# Fitting a minibinder to a Chlamydiota Fe-S oxidoreductase

A methionine at the very start of the target's chain marks this binding site, where it lies near a phenylalanine from the opposite end of the sequence. The target is an Fe-S oxidoreductase from Chlamydiota, and its partner is a 70-residue minibinder.

Target sequence: MWFEKGVRFKCTECGKCCTGHPGYVHVNESEITAIAHFLGISEEDFLKRYTKFVEGGYSLRDTPPTYDCIFLKNKRCSIYEVRPHQCSSFPFWPRIMQSKSDWKSMEKECEGMNHPDGRLYSKEEILKHFK

Starting binder sequence: QPLRNFLNAEEEFKRYILSIFVDEVGLPTEENVKRFFIEKGIMPAPFSKEDLEMVKKIIELIREIQRERQ

Here is the predicted structure of the unmutated complex.
């Protein structure tokens, strides 16, 4: 794999991954339960207020025209402690890691990729994020 | 072309991802493969006619992995 020796990454808390493009932040049943509990609301209220149903399941809402995630507050995620796996595993997604060119394309959008002060993530650590 | 990009990935990478399917799902039906690729964030949906033909190729790769494990 092109990341055999690992990659360096550091989250700089820039907020760019939570805004700027329409997309799907998929949430599964256990994540729905955890987030609703964190917010102190029922799962039904959570689904109504904070998600949209798309082919393939529930996704967190965003706010046109910027397409900010509904949980983006002051450049930070207001549910950081209970982030969906998709958010907490960034940038170690199969779609990003499948080729070096996909990784390079994401560097344009995330300053934490190949960050010189970043922690080295091993191949094995990266592969664990795919499960 | 997310599924085309996946099919063009390195063999070691493809086999690792599809081995996760074998371990977590097992039965390579069209429905199961579609759901898996959505859940792993590889395919955003919806699936076009071309995507469904690539799903058939992916099913064959999964079955090859299953045969090797037997």
């Amino acid at each position: 794999m092109w990341f055999e020796k690992g990659v360096r990454f550091k989250c700089t808390e820039c907020g760019k991954c939570c805004t700027g493009h329409p997309g799907y932040v998929h949430v599964n049943e256990s994540e729905i339960t955890a987030i609703a509990h964190f917010l102190g609301i029922s799962e039904e209220d959570f689904l109504k207020r904070y998600t949209k149903f798309v082919e393939g399941g529930y996704s967190l809402r965003d706010t046109p025209p910027t397409y900010d995630c509904i949980f983006l507050k002051n450049k930070r995620c207001s549910i950081y402690e209970v982030r969906p796996h998709q958010c907490s595993s960034f940038p170690f997604w199969p779609r990003i890691m499948q080729s070096k060119s996909d990784w390079k394309s994401m560097e344009k959008e995330c300053e934490g990729m190949n960050h010189p002060d970043g922690r080295l993530y091993s191949k094995e650590e990266i592969l664990k994020h795919f499960k | 072309q997310p599924l085309r990009n996946f099919l063009n990935a390195e063999e070691e990478f493809k086999r690792y991802i599809l081995s996760i399917f074998v371990d977590e799902v097992g039965l390579p039906t069209e429905e199961n493969v579609k759901r898996f690729f959505i859940e792993k964030g590889i395919m955003p949906a919806p699936f076009s006619k071309e995507d469904l033909e690539m799903v058939k190729k992916i099913i064959e790769l999964i079955r090859e992995i299953q045969r090797e494990r037997q």

All structures and binding effects here are computed predictions, and experiments might show something different.

At the start, the binder's second helix lays Phe13, Tyr16, Ile17 and Ile20 against a largely hydrophobic target surface that includes Met1, Phe3, Pro94, Met97, Leu127 and Phe130. Binder Glu12 pairs with target Lys123, while a loop after the third helix sets Ile42 on target Pro94 and Ala45 on target Glu55.

Each candidate makes one or more changes to the binder and is compared with the reference, the best design so far, from which it is built.

## The second helix and its flanks

What does A9V do in the loop before the second helix?

Predicted binding is about the same. Alanine only grazes target Gln98, whereas the larger valine rests against it, but the closer contact brings no clear benefit. The starting design remains the reference.

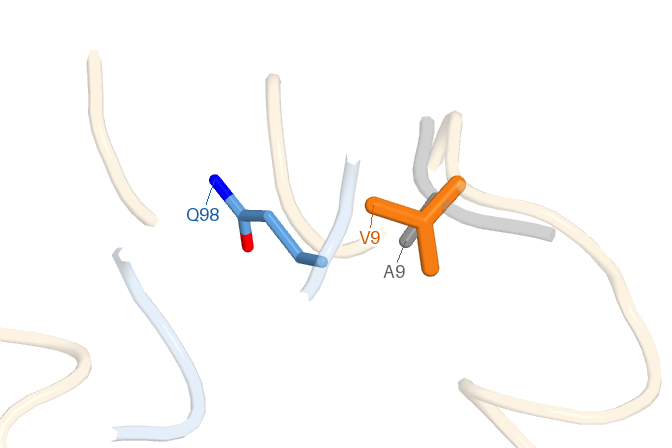
A9V beside target Gln98, with the old side chain gray, the new one orange and the target blue. The close-ups each come from a single predicted structure, whose polar contacts are dashed; the discussion ignores those that don't recur across predictions.

How does the binder fare with I20Y+K40R?

The pair is predicted to impair binding. Binder Ile20 lies against target Phe130 and Lys131, while tyrosine keeps only the lysine contact. Binder Lys40 hydrogen-bonds to the target's Phe130 backbone, but arginine merely brushes that area. Either loss could be responsible, and neither change is kept.

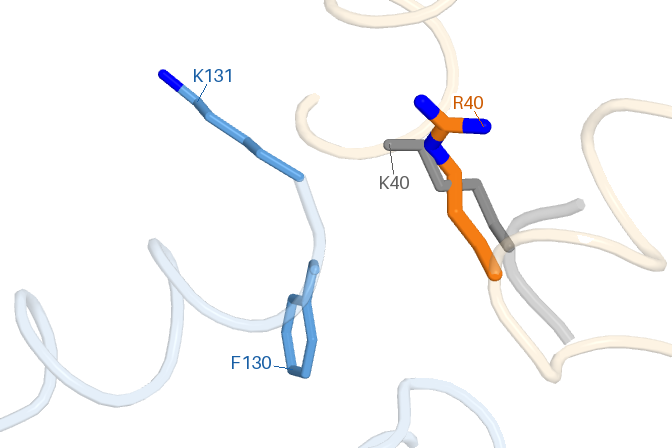
K40R near target Phe130 and Lys131.

What happens when Y16R puts a charge on the second helix?

Predicted binding is weaker. Binder Tyr16 covers target Met1, Leu127 and Phe130 and hydrogen-bonds to the Leu127 backbone. Arginine retains only the packing against Leu127. A flexible, charged side chain probably suits this nonpolar patch poorly, and the reference keeps its tyrosine.

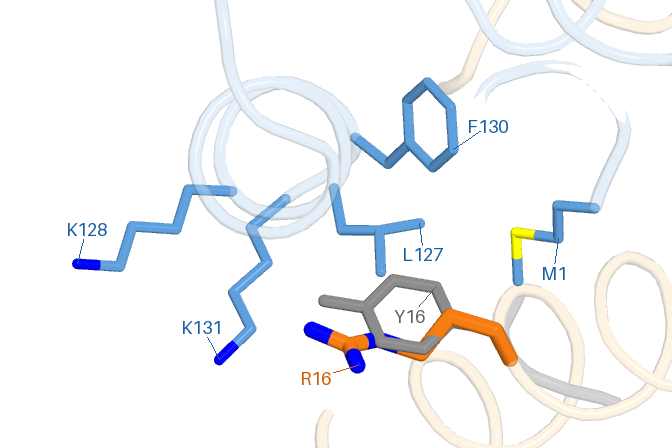
Y16R among target Met1, Leu127, Phe130 and Lys131.

## The binder's loops and the central pocket

What is the effect of P2F+A45P, in two separate loops?

Together they are predicted to improve binding, and this candidate becomes the reference. Binder Phe2 reaches target Arg95, where proline had no steady contact. Binder Pro45 extends alanine's contact with target Glu55 to Tyr24 and Val54.

The binder's third helix also engages: Lys34 forms a salt bridge with target Glu55, Ile38 meets target Tyr24, and Glu39 meets target His26. Meanwhile, binder Glu10 loosens from target Met1 and Trp2. Proline may stiffen its loop in a useful shape, but the two changes cannot be credited separately.

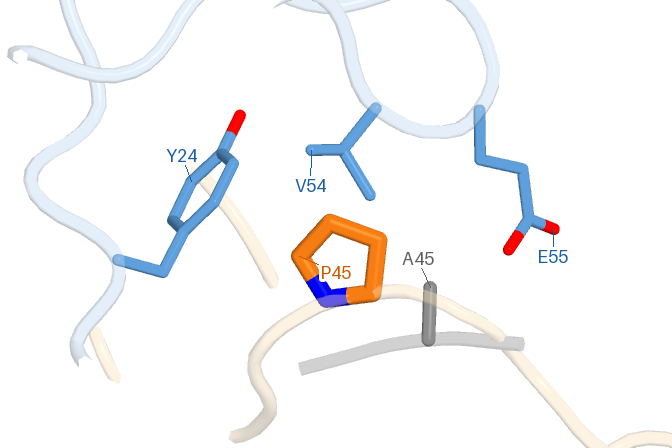
A45P beside target Tyr24, Val54 and Glu55.

How does E12V+F13Y compare with this reference?

It is predicted to diminish binding and is set aside. Valine still touches target Met1 but lacks binder Glu12's hydrogen bond to that backbone and its salt bridge with target Lys123. Tyrosine keeps all of binder Phe13's partners in the target pocket of Met1, Phe3, Pro94, Met97, Gln98 and Phe130, adding a hydrogen bond to the Pro94 backbone. The cost may come from losing glutamate, burying a hydroxyl, or both.

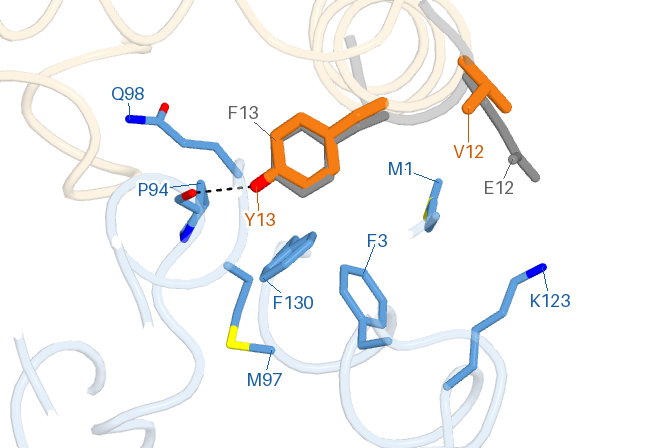
E12V+F13Y with target Met1, Pro94, Lys123 and Phe130.

What follows when G41E gives a loop glycine a side chain?

The change is predicted to be tolerated, with no clear gain, so the reference stands. Glycine skims target Trp93 and Arg95. Glutamate packs against target Gln86 and Trp93, hydrogen-bonds to Gln86, and joins Arg95 through both a salt bridge and a backbone hydrogen bond. The cost of stripping water from its charge may offset these contacts.

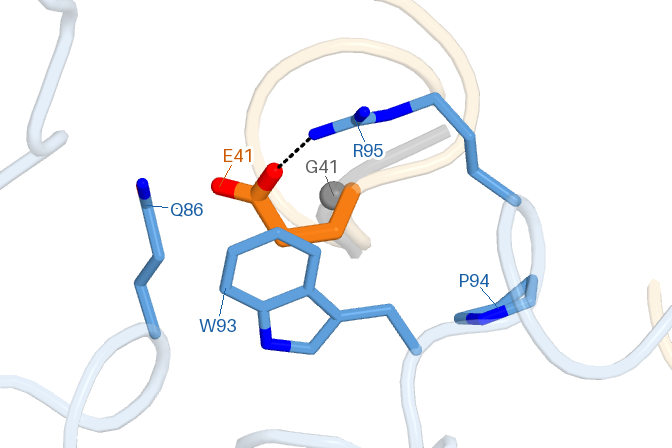
G41E near target Gln86, Trp93 and Arg95.

What does E12R+Y16L do to the second helix's grip?

Predicted binding is far weaker, and the pair is dropped. Binder Glu12 and Tyr16 both contact target Met1 in the reference, but this candidate cannot be placed reliably, so its contacts are unknown. Arginine facing target Lys123 could turn attraction into repulsion, although leucine's share is unresolved.

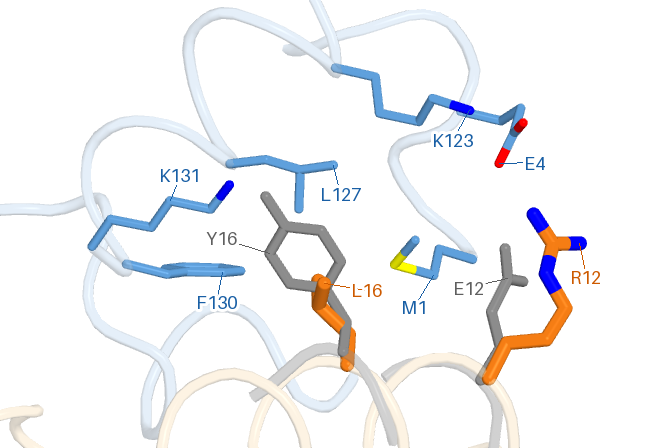
E12R+Y16L with target Met1, Lys123, Leu127 and Phe130.

Where does N5T+F13W leave the design?

It is predicted to impair binding and is not retained. Binder position 5 only brushes target Gln98 and Asp102 with either residue. Tryptophan touches the same pocket residues as phenylalanine, and binder Lys40 gains packing against target Phe130. The contacts do not explain the decline, though the larger ring may fit less comfortably.

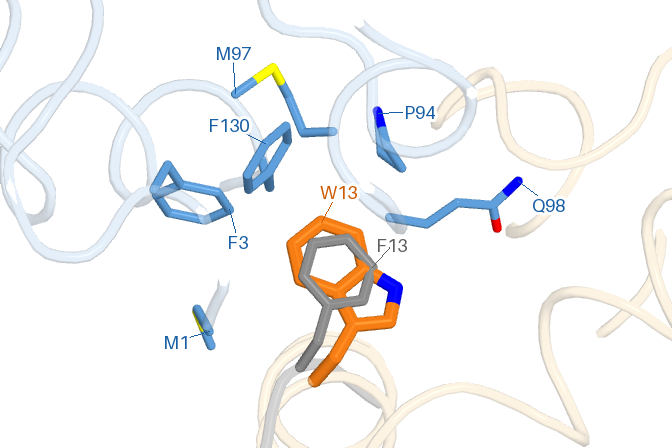
F13W among target Phe3, Pro94, Met97 and Phe130.

What comes of exchanging two aromatic rings through F2L+F13M?

The combination is predicted to be severely damaging, so both rings stay. Leucine preserves the contact with target Arg95. Methionine reaches target Phe3, Met97 and Phe130 but loses Met1, Pro94 and Gln98. Incomplete filling of the pocket is the likelier cause, though it is not tested alone.

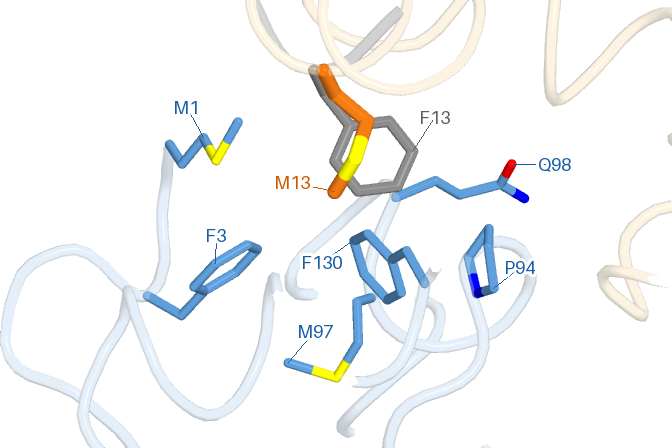
F13M among target Met1, Phe3, Met97 and Phe130.

How does E10Y+E12M play out beside the target's amino terminus?

Predicted binding is much weaker, and the reference is unchanged. Binder Glu10 only grazes target Met1 and Trp2, whereas Glu12 bonds to target Met1 and Lys123. No dependable arrangement emerges for the candidate. Methionine cannot form the salt bridge, which offers a plausible but unproven explanation.

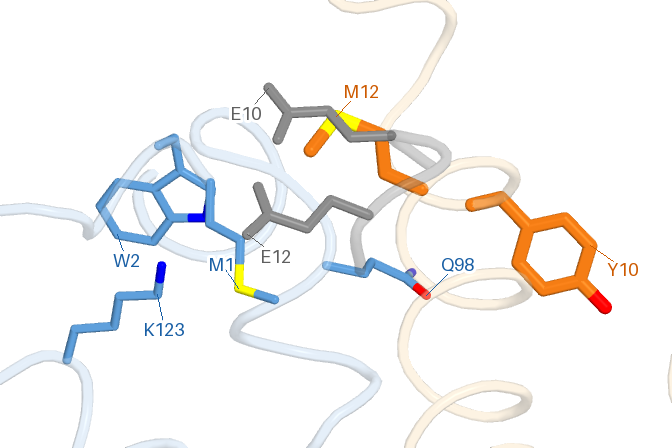
E10Y+E12M laid onto the earlier design's pose, near target Met1, Trp2 and Lys123.

## The third helix and the loop beyond it

What difference does E24T+P45E make?

Predicted binding is essentially unchanged, and the pair is not adopted. Threonine gives up a faint contact with target Lys131. At binder position 45, glutamate trades proline's packing against target Tyr24, Val54 and Glu55 for a salt bridge with Arg95.

Elsewhere, the third helix loses contacts with target Tyr24, His26 and Phe130. Binder Glu10 regains target Met1 and Trp2, and the binder's Phe6 backbone bonds to target Gln98. These gains and losses appear to balance.

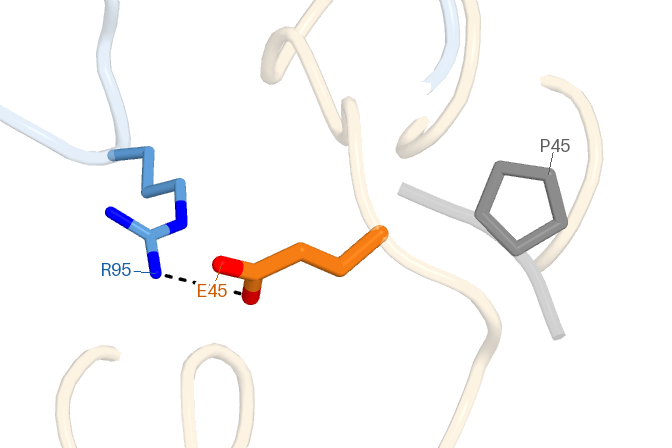
P45E beside target Arg95, with the old binder laid onto the new pose.

How does the interface respond to I38V+P46R?

These changes are predicted to diminish binding and are left behind. Binder Ile38 rests on target Tyr24 and His26, while the shorter valine scarcely reaches His26. Position 46 stays marginal to target Glu55, but the binder's Phe47 backbone loses its hydrogen bond to that residue. Reduced reach and a looser loop could both contribute.

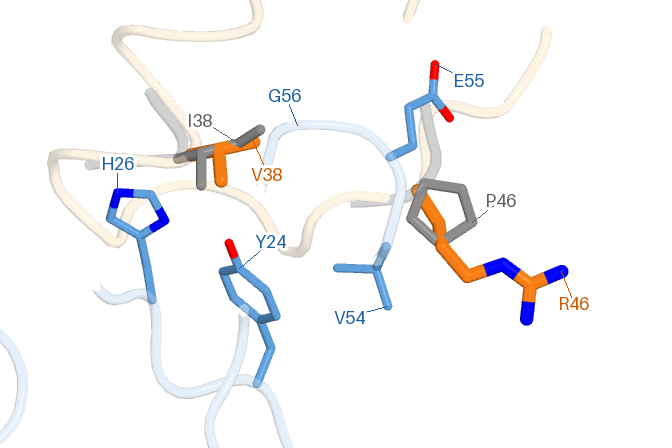
I38V+P46R near target Tyr24, His26 and Glu55.

What results from F2Q+I42E?

The pair is predicted to impair binding greatly and is discarded. In the reference, binder Phe2 lies against target Arg95, and binder Ile42 against target Pro94. The candidate has no trustworthy bound arrangement. Placing a charge against proline's nonpolar ring may be costly, but the loss of phenylalanine could also matter.

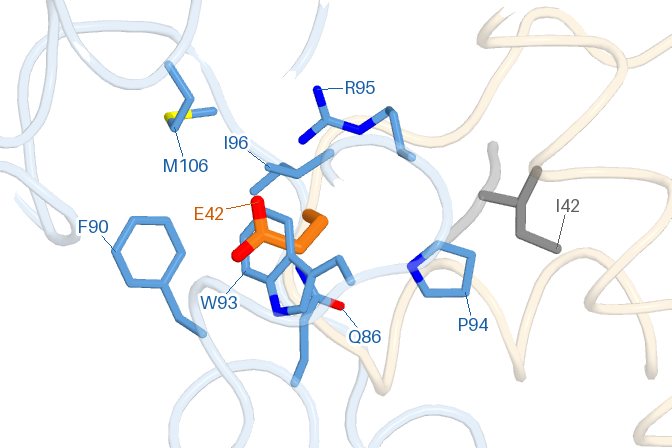
I42E laid onto the earlier design's pose, near target Trp93, Pro94 and Arg95.

What does an amide at position 41, G41Q, do?

It is predicted to boost binding and enters the reference. Where glycine hardly meets the target, glutamine packs against target Gln86 and Trp93 and makes a backbone-to-backbone hydrogen bond with Arg95. The gain comes despite binder Lys40 losing its bond to target Phe130. Glutamate makes similar contacts here without benefit, which suggests that a neutral side chain fills the space at a lower cost in lost hydration.

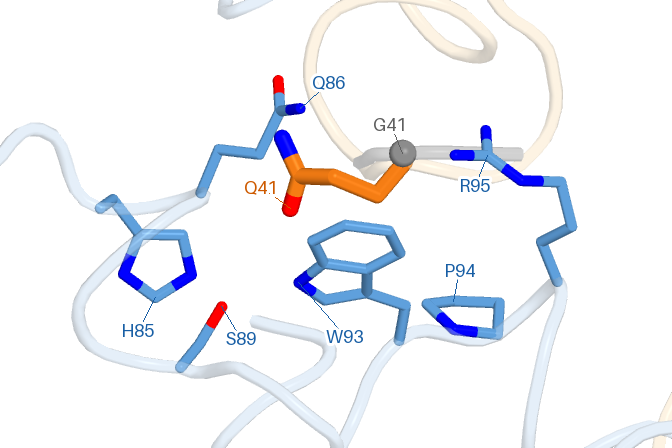
G41Q among target Gln86, Trp93 and Arg95.

## The hydrophobic face around target Phe130

How does F13L+P46R measure up?

Predicted binding is far weaker, so neither change carries forward. Leucine keeps target Met1, Phe3, Gln98 and Phe130 but loses Pro94 and Met97. Arginine, like proline, only skims target Glu55.

Binder Tyr16 and Gln41 gain hydrogen bonds, yet the second helix loses other contacts with target Met1 and Phe130. An underfilled pocket is a reasonable inference, although P46R also appears in an earlier candidate with weaker predicted binding.

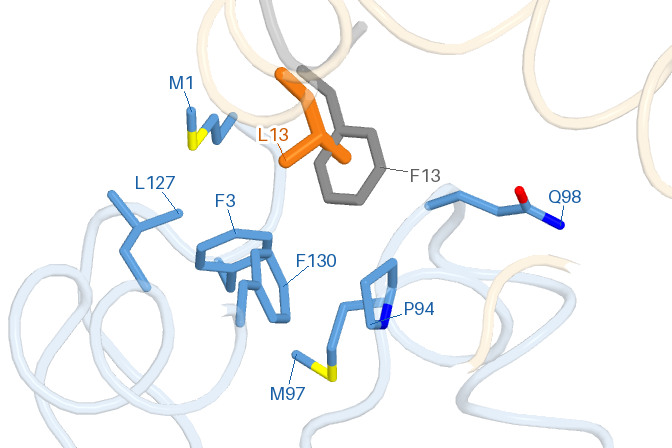
F13L among target Phe3, Pro94, Met97 and Phe130.

What happens with Y16I+M43F?

The pair is predicted to be advantageous and becomes the reference. Isoleucine keeps tyrosine's contacts with target Met1 and Leu127 but not Phe130. Binder position 43 only brushes target Arg95, before and after. Binder Phe2 and Pro44 lose their packing against target Arg95 and Tyr24 respectively, and binder Glu12 loses its hydrogen bond to target Met1.

These contacts do not explain the gain. Better packing within the binder is possible, and neither change can claim the credit alone.

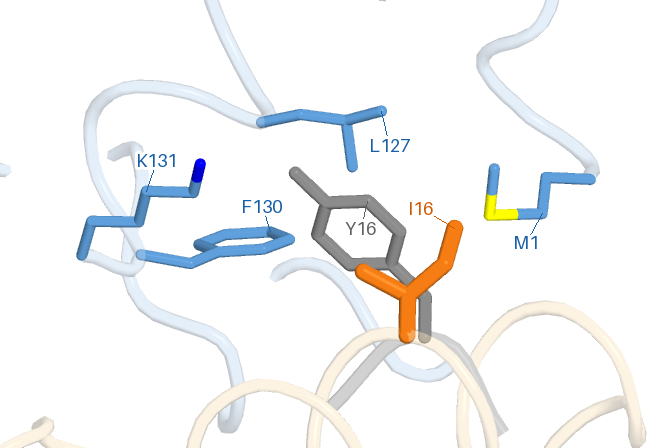
Y16I beside target Met1, Leu127 and Phe130.

## The patch around target Tyr24 and Glu55

What is the outcome of K34Y+P45R?

It is predicted to diminish binding sharply, and the reference holds. Tyrosine cannot replace binder Lys34's salt bridge with target Glu55. Arginine finds no steady partner, whereas binder Pro45 covers target Tyr24, Val54 and Glu55. The third helix also loses packing against target Tyr24 and His26. New contacts elsewhere, including binder Pro46 with target Glu55, apparently fail to compensate.

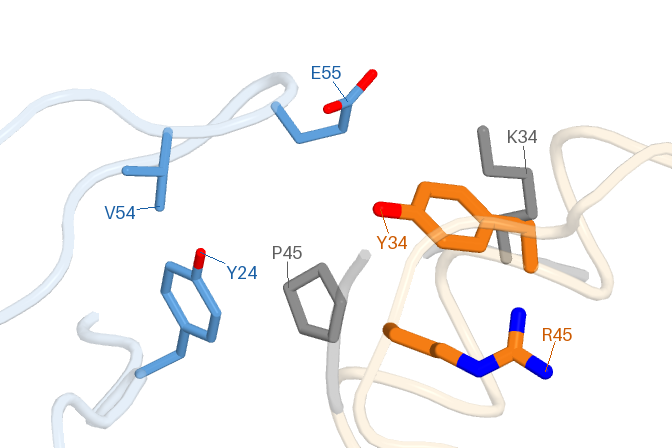
K34Y+P45R near target Tyr24, Val54 and Glu55.

How does I38Y affect the third helix's fit?

Predicted binding is weaker, so isoleucine stays. Tyrosine retains target His26 but loses Tyr24, and the binder's Phe47 backbone no longer bonds to target Glu55. Together with the valine candidate, this suggests that the site prefers isoleucine's particular size and shape.

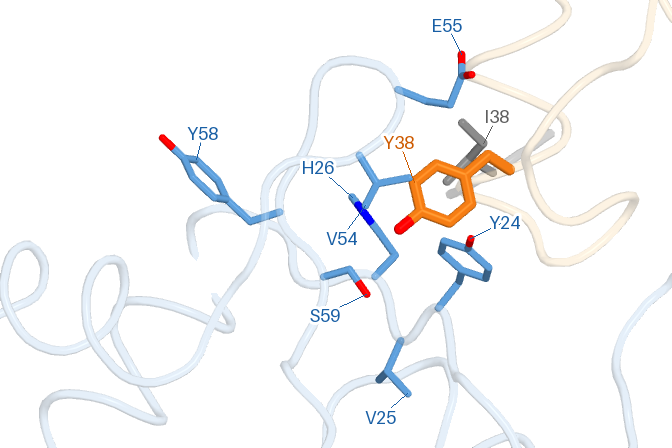
I38Y among target Tyr24, His26 and Glu55.

## The whole interface

The best design overall carries P2F+Y16I+G41Q+M43F+A45P. Its predicted binding is far stronger than that of the starting design, and its interface is modelled with confidence.

Final binder sequence: QFLRNFLNAEEEFKRIILSIFVDEVGLPTEENVKRFFIEKQIFPPPFSKEDLEMVKKIIELIREIQRERQ

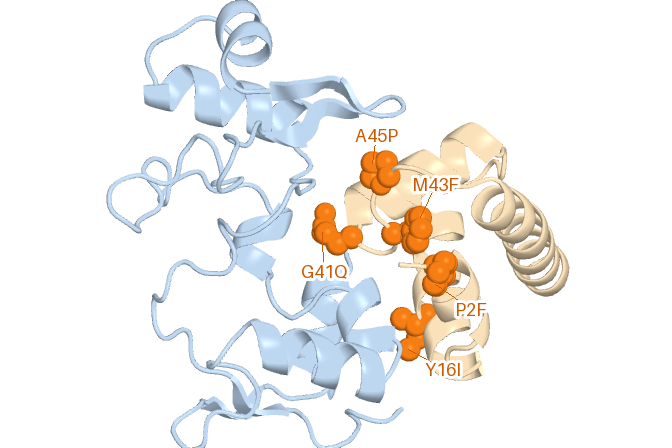
The final complex, with the target pale blue, the binder pale orange and side chains that differ from the start as orange spheres.

The predictions favor a hydrophobic helix face centered on binder Phe13, which fills the pocket between target Met1, Pro94 and Phe130. Binder Ile16, Ile17, Ile20 and the loop's Ile42 extend this nonpolar cover. At its edge, an acidic residue at binder position 12 pairs with target Lys123.

They also favor a neutral glutamine at binder position 41, against target Gln86 and Trp93. A further patch, made of target Tyr24, His26, Val54 and Glu55, is suited by the binder's positive Lys34, branched Ile38 and compact Pro45, although a candidate with glutamate at 45 is tolerated. Binder Phe2 and Phe43 arrive in favorable pairs but have no steady target contact in the final model.

The predictions argue most directly against arginine at binder position 16 and tyrosine at 38. With less certainty, because the changes come in pairs, they discourage replacing binder Phe13 or Glu12, putting a charge at 42, or giving up Lys34 and Pro45 together. Throughout, a side chain's shape and charge appear to matter more than how many contacts it adds.